Our target is an ArsR family transcriptional regulator from Actinomycetes, or possibly one domain of it. The site is mostly helical. It combines a stretch of hydrophobic side chains with several histidines and charged groups, many of them acidic.

Here is the target's sequence: MDAEPGLAEAAQLFKVLGNESRLGLLQLIGAEPRTVGALVEATGMSQPLVSQHLRTLRQGGLVTASRAGKEVTYRLVDHHVAHVIADALIHVREPVAAESADETPSHSAQSEHKETA

And here is the starting binder: GFESTDELFRYYLAKYDEVDRLVDRVADEETRRSLKALVADHRRSAKNFLALAEASGYEIDARRLEAYAAWLESMFEMLLARYRQKMREAAQ

The two are predicted to dock like this:
Amino acid sequence: MDAEPGLAEAAQLFKVLGNESRLGLLQLIGAEPRTVGALVEATGMSQPLVSQHLRTLRQGGLVTASRAGKEVTYRLVDHHVAHVIADALIHVREPVAAESADETPSHSAQSEHKETA
Amino acid sequence: GFESTDELFRYYLAKYDEVDRLVDRVADEETRRSLKALVADHRRSAKNFLALAEASGYEIDARRLEAYAAWLESMFEMLLARYRQKMREAAQ
């Protein structure tokens, strides 16, 4: 119906990313192309579950599969996804600003600035 | 905080070296062999990830290094979880 690209496609991407097992698989694949067997060994997940997640990732446009002889190898489509994941990981380690409504006036925060050479 | 990807890599190399020494003490040969391969795999993955980050063309400032450290910590935790799982399986 709508032909507007952007937010709908981005929302679908985040639905695909919104799974801990798929994020772990993407981290492994992002470091180097991998077979299903290598991913099973690295994660300890069952082969059917790994294969199911890889289908979801491929259908979501995040990985491609290529055949080299008898082996199928998965690789990231590009490394933008790796940076999204890395940024999310640091974000969840930062204090959430939503609690700042109970804090003292914000001007005190600028005096806490530290720089190291 | 980390000041370079080289510093970050050396930090995780030391962590992987520690796990590798623990794996050397595993009595079951098949479990030891499997875990040595996993440690080697994760060490290679850390190197490859940081090499790709350096080749990306993005500026690597302190915030970016913290994101990369978070990524590498997540990967290290995955190795530890797999190590524990294999040790439990070997005890059966």
């Amino acid at each position: 119906m709508d032909a507007e690209p952007g937010l709908a496609e981005a929302a679908q991407l985040f639905k695909v990313l919104g799974n801990e097992s798929r994020l772990g698989l993407l981290q492994l694949i992002g470091a180097e192309p991998r077979t299903v067997g290598a991913l099973v060994e690295a994660t300890g997940m069952s082969q059917p579950l790994v294969s199911q997640h890889l289908r979801t990732l491929r259908q979501g446009g995040l990985v491609t599969a290529s055949r080299a002889g008898k082996e199928v190898t998965y690789r990231l489509v590009d490394h933008h996804v790796a940076h999204v994941i890395a940024d999310a990981l640091i974000h969840v380690r930062e204090p959430v600003a939503a609690e700042s409504a109970d804090e003292t006036p914000s001007h005190s925060a600028q005096s806490e600035h530290k720089e190291t050479a | 905080g980390f000041e370079s990807t080289d510093e970050l890599f050396r930090y995780y190399l030391a962590k992987y070296d520690e796990v590798d020494r623990l794996v050397d003490r595993v009595a079951d040969e098949e479990t030891r062999r499997s875990l040595k391969a996993l440690v080697a795999d994760h060490r290679r993955s850390a190197k490859n990830f940081l090499a790709l980050a350096e080749a990306s063309g993005y500026e690597i400032d302190a915030r970016r290094l913290e994101a990369y450290a978070a990524w590498l910590e997540s990967m290290f935790e995955m190795l530890l979880a797999r190590y524990r799982q294999k040790m439990r399986e070997a005890a059966q």

Every structure and binding effect we discuss is a computed prediction, and none has been measured. The binder's second helix lies along target residues A31, E32, R34, E41 and A42. Its third helix runs from target I90 and A86, past Q27, to G44. Each variant is made from the best design so far and compared with it.

We begin with A to Y at position 70, in the binder's third helix, where the alanine rests against target L89, I90 and R93. The mutation is predicted to be damaging. Tyrosine reaches the same residues, and new contacts appear nearby, but binder E73 loses touch with target R93. The ring may be too bulky for this spot.

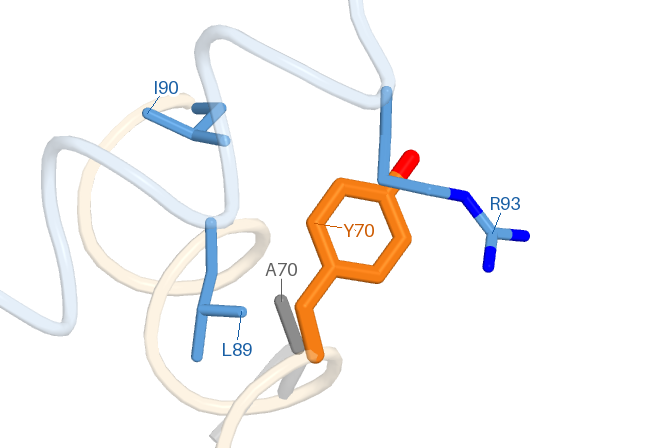
A to Y at position 70 beside target L89, I90 and R93, with the old side chain gray, the new one orange and target residues blue. Only one of the repeated predictions is pictured each time, with dashes for its possible hydrogen bonds; the description keeps to bonds found in a majority of the models.

Now take A to M at position 70, replacing that same alanine against target L89, I90 and R93. Predicted binding is reduced. Methionine touches only R93, and binder E73 again loses its contact with that arginine. Since both a rigid and a flexible large side chain do worse, a small one probably lets the helices sit closer, and the alanine stays.

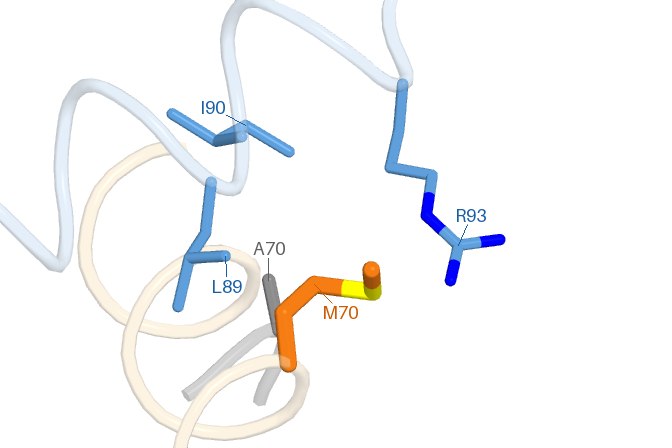
A to M at position 70, with target L89, I90 and R93.

Further along this helix comes R to Q at position 82. The arginine forms a salt bridge with target E41, hydrogen bonds to its backbone, and lies against A42, T43 and G44. Predicted binding falls sharply, and the model cannot place the binder reliably. Glutamine is shorter and neutral, so it likely cannot replace a long cation that meets both the acid and its backbone.

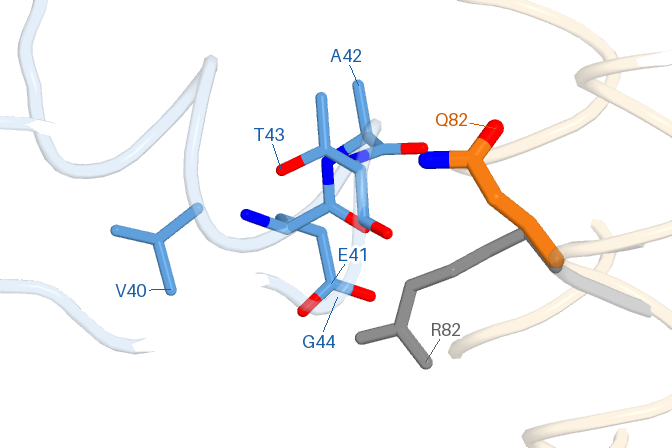
R to Q at position 82, overlaid on the earlier pose, with target V40 through G44.

Consider Q to T at position 85, where the binder's glutamine only grazes target T43 and G44. This is predicted to be severely damaging. Threonine makes no lasting contact with the target. Losing so light a touch hardly explains the size of the effect, though a short, branched side chain may cost both reach and helix stability.

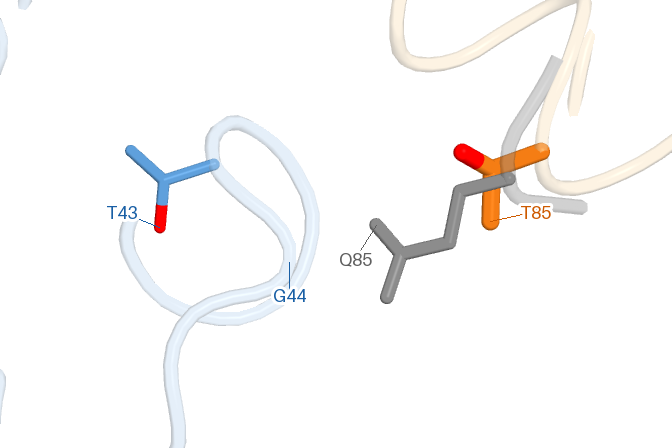
Q to T at position 85, with target T43 and G44.

In the middle of the interface we have W to M at position 71. The tryptophan lies against target Q27, A82, I85 and A86, and its backbone hydrogen bonds to Q27. Predicted binding is greatly reduced. Methionine still finds Q27, I85 and A86, and adds L89, but the hydrogen bond and the A82 contact go. Binder M75 also leaves target Q27 and L28, despite new contacts elsewhere. A flexible chain may support this region less well than a flat ring.

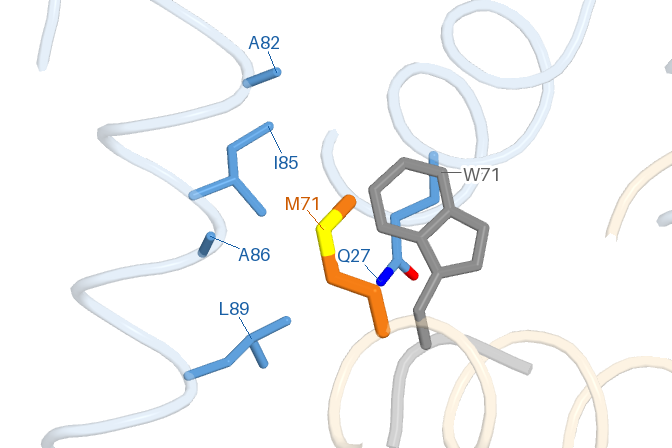
W to M at position 71, with target Q27, A82, I85, A86 and L89.

One helical turn away is M to F at position 75, where the methionine nestles against target Q27 and L28. The prediction is that this is highly damaging, and no dependable binding arrangement emerges. Methionine can bend to fit a narrow space, whereas a rigid ring may collide with its surroundings.

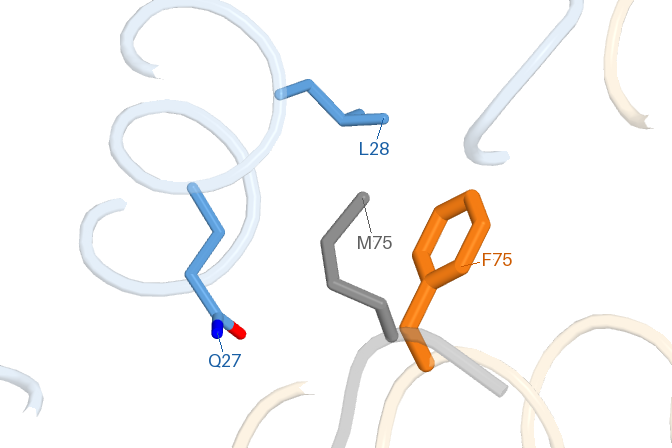
M to F at position 75, superimposed on the earlier pose, with target Q27 and L28.

We move to the binder's second helix for L to I at position 38. The leucine contacts target E41 and A42. Predicted binding drops steeply. Isoleucine keeps only E41, while binder R82 loses its salt bridge to E41 and its contact with A42. Binder R64's salt bridge to target D87 also breaks. Branching closer to the backbone may be enough to shift how the binder sits.

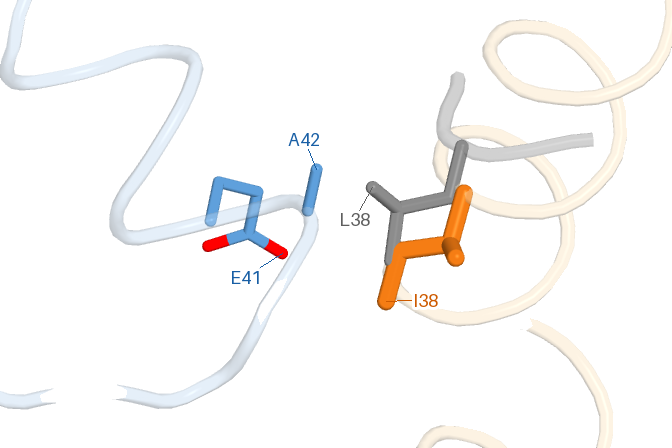
L to I at position 38, with target E41 and A42.

At the same place, L to R at position 38 exchanges the leucine on target E41 and A42 for a charged residue. This is predicted to be very damaging, and the binder's placement becomes uncertain. Although E41 is acidic, the spot seems too confined for arginine. Together with the isoleucine result, this suggests that leucine's particular hydrophobic shape matters.

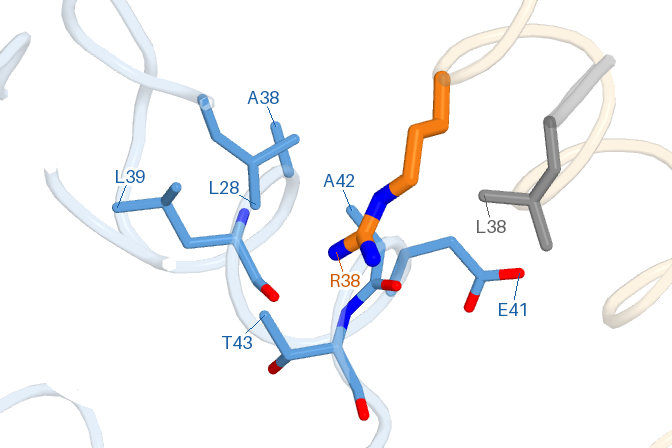
L to R at position 38, overlaid on the earlier pose, with target L28, A38, L39, E41, A42 and T43.

Back on the third helix, Q to L at position 85 replaces the glutamine that brushes target T43 and G44. Predicted binding is much reduced, with no convincing pose for the complex. Leucine suits helices well, so helix stability cannot account for both results here. A long polar side chain may be needed beside the target's loop, though the starting contacts offer little evidence.

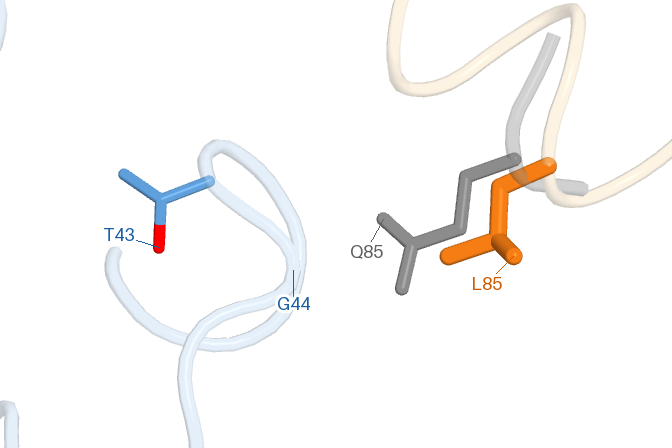
Q to L at position 85, with target T43 and G44.

Next is N to P at position 48, in the second helix. The asparagine hydrogen bonds to target E32 and to the backbone of A31. The mutation is predicted to be heavily damaging, and the model settles on no trustworthy pose. Proline cannot donate those hydrogen bonds and tends to kink a helix, and either problem could be responsible.

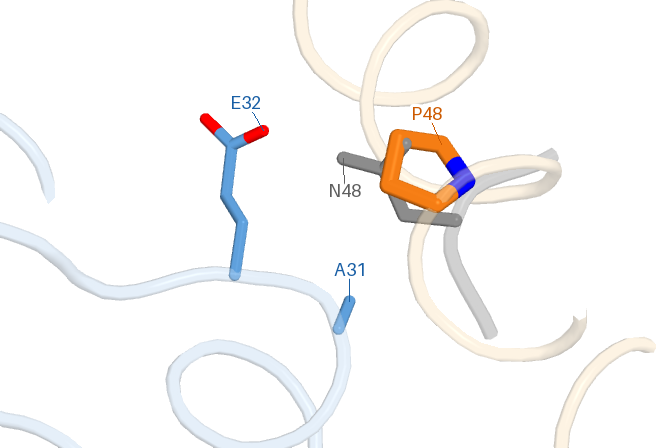
N to P at position 48, with target A31 and E32.

Now consider W to F at position 71, replacing the tryptophan that touches target Q27, A82, I85 and A86. This is predicted to be advantageous. Phenylalanine keeps the backbone hydrogen bond to Q27 and the packing against Q27, I85 and A86. No new contact explains the gain, but given the methionine result, a compact aromatic ring may fit best. This variant becomes the best design so far.

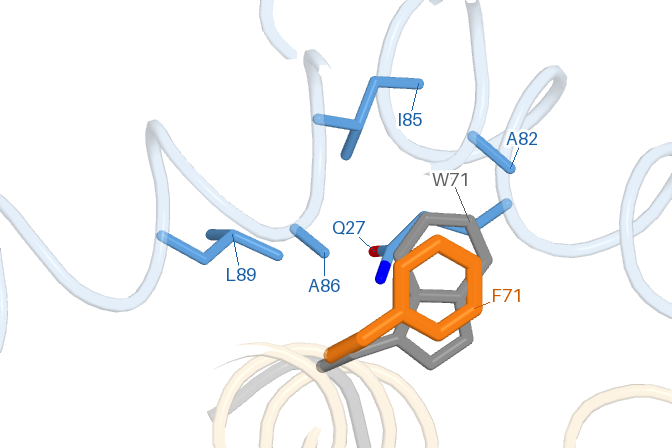
W to F at position 71, with target Q27, A82, I85, A86 and L89.

With F71 in place, we look at H to Y at position 42, where the binder's histidine only just reaches target L28. Predicted binding is improved. Tyrosine packs against target L28 and A42 and hydrogen bonds to the backbone of A42. Binder N48 gains packing on target A31, although M75 gives up L28 and R44 comes near the like-charged target R34. The longer ring probably fills spare room while anchoring its hydroxyl. We carry Y42 forward together with F71.

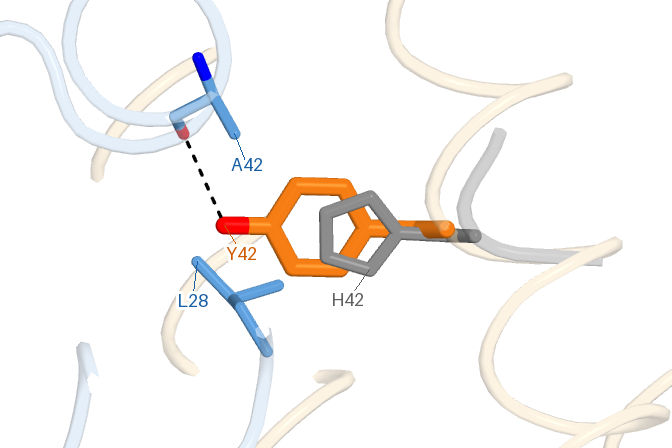
H to Y at position 42, with target L28 and A42.

Then comes N to D at position 48. In the best design so far, this asparagine rests on target A31 and hydrogen bonds to E32. Predicted binding is drastically reduced, and the binder has no well-defined placement. Aspartate has nearly the same shape, but it likely repels E32. Like proline, it also lacks a side-chain hydrogen bond donor, which points to the amide as the useful feature.

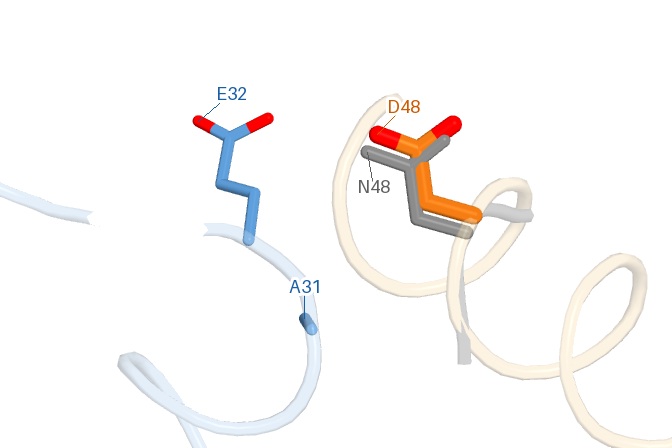
N to D at position 48, superimposed on the earlier pose, with target A31 and E32.

On the third helix, E to N at position 77 replaces a glutamate that now forms a salt bridge with target R93. The mutation is predicted to be tolerated, with binding about the same. Asparagine has no persistent target contact, so the bridge seems to contribute little, as is common for pairs exposed to water. With no clear gain, we keep E77.

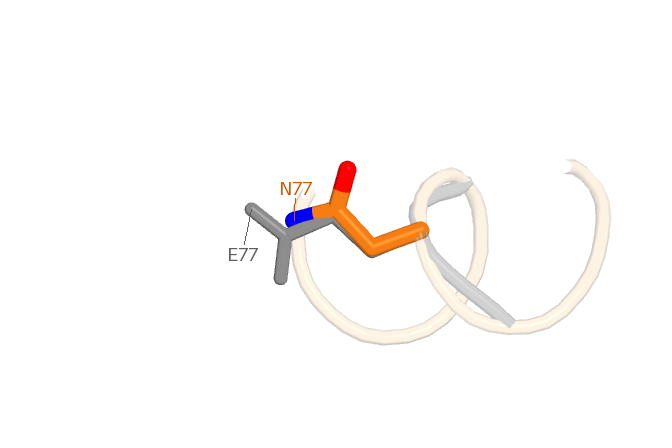
E to N at position 77, with the old binder overlaid on the new pose and no target residue near enough to draw.

Take F to L at position 49, in the second helix, where the phenylalanine makes only glancing contact with target A82. Predicted binding is reduced. Leucine touches target A31, but binder N48 loses its packing there. Binder A67 also leaves target A86, and Y68 loses a hydrogen bond to target H83. These scattered changes suggest that the ring helps position its neighbours, so F49 stays.

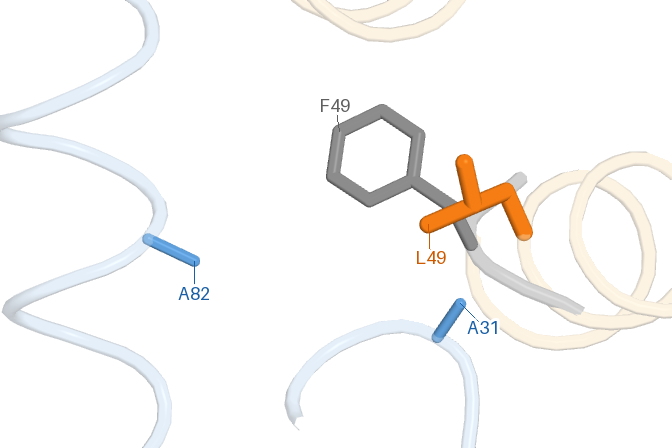
F to L at position 49, with target A31 and A82.

In the loop between the second and third helices is Y to H at position 58. The tyrosine hydrogen bonds to target H80 and leans on H83. Predicted binding is essentially unchanged. Histidine holds no stable contact with the target, and binder Y68 loses its hydrogen bond to H83. These interactions appear dispensable, but the change offers no clear benefit and Y58 is retained.

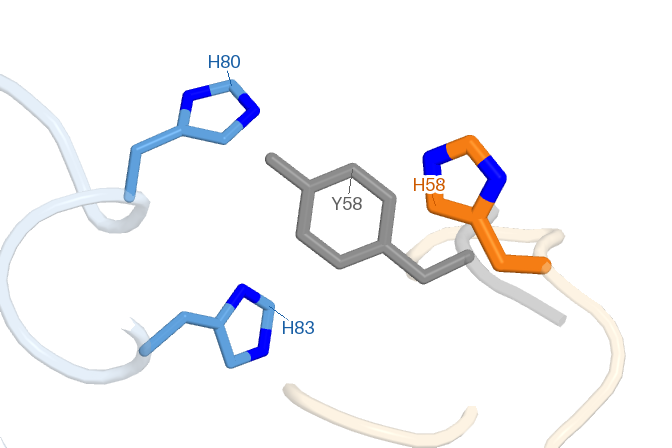
Y to H at position 58, with target H80 and H83.

The best design overall therefore carries W to F at position 71 and H to Y at position 42. Its predicted binding is greatly improved over the start, and its interface is modelled with confidence.

Here is its sequence: GFESTDELFRYYLAKYDEVDRLVDRVADEETRRSLKALVADYRRSAKNFLALAEASGYEIDARRLEAYAAFLESMFEMLLARYRQKMREAAQ

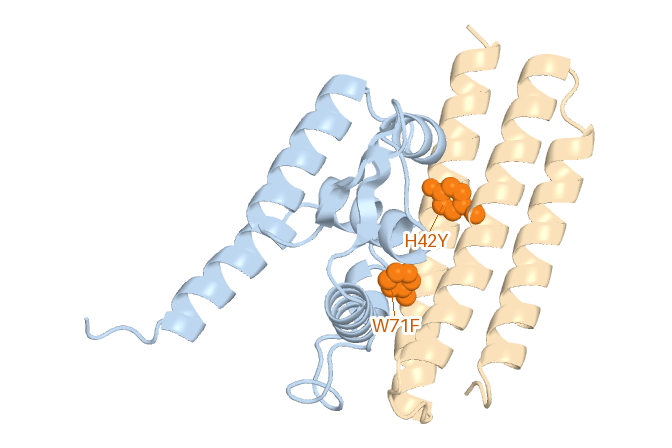
The final complex, with the target pale blue, the binder pale orange and the side chains that differ from the start as orange spheres.

So what does this target want from a binder? The predictions favor a closely fitted hydrophobic centre: phenylalanine at binder position 71 against target Q27, A82, I85 and A86, flexible methionine at 75, and small alanine at 70. On the second helix they favor leucine at 38, phenylalanine at 49, and tyrosine at 42 to cover target L28 and reach the backbone of A42.

Around that centre, they favor well-placed hydrogen bond donors. These are binder N48 facing target E32, R82 paired with target E41, and Q85, which in the final model bonds to the backbone of target G44. Binder positions 58 and 77 appear more forgiving.

The predictions argue against bulk at 70, methionine at 71, a ring at 75, isoleucine or arginine at 38, and leucine at 49. They also disfavor proline or an acid at 48, losing the arginine at 82, and a short or greasy side chain at 85.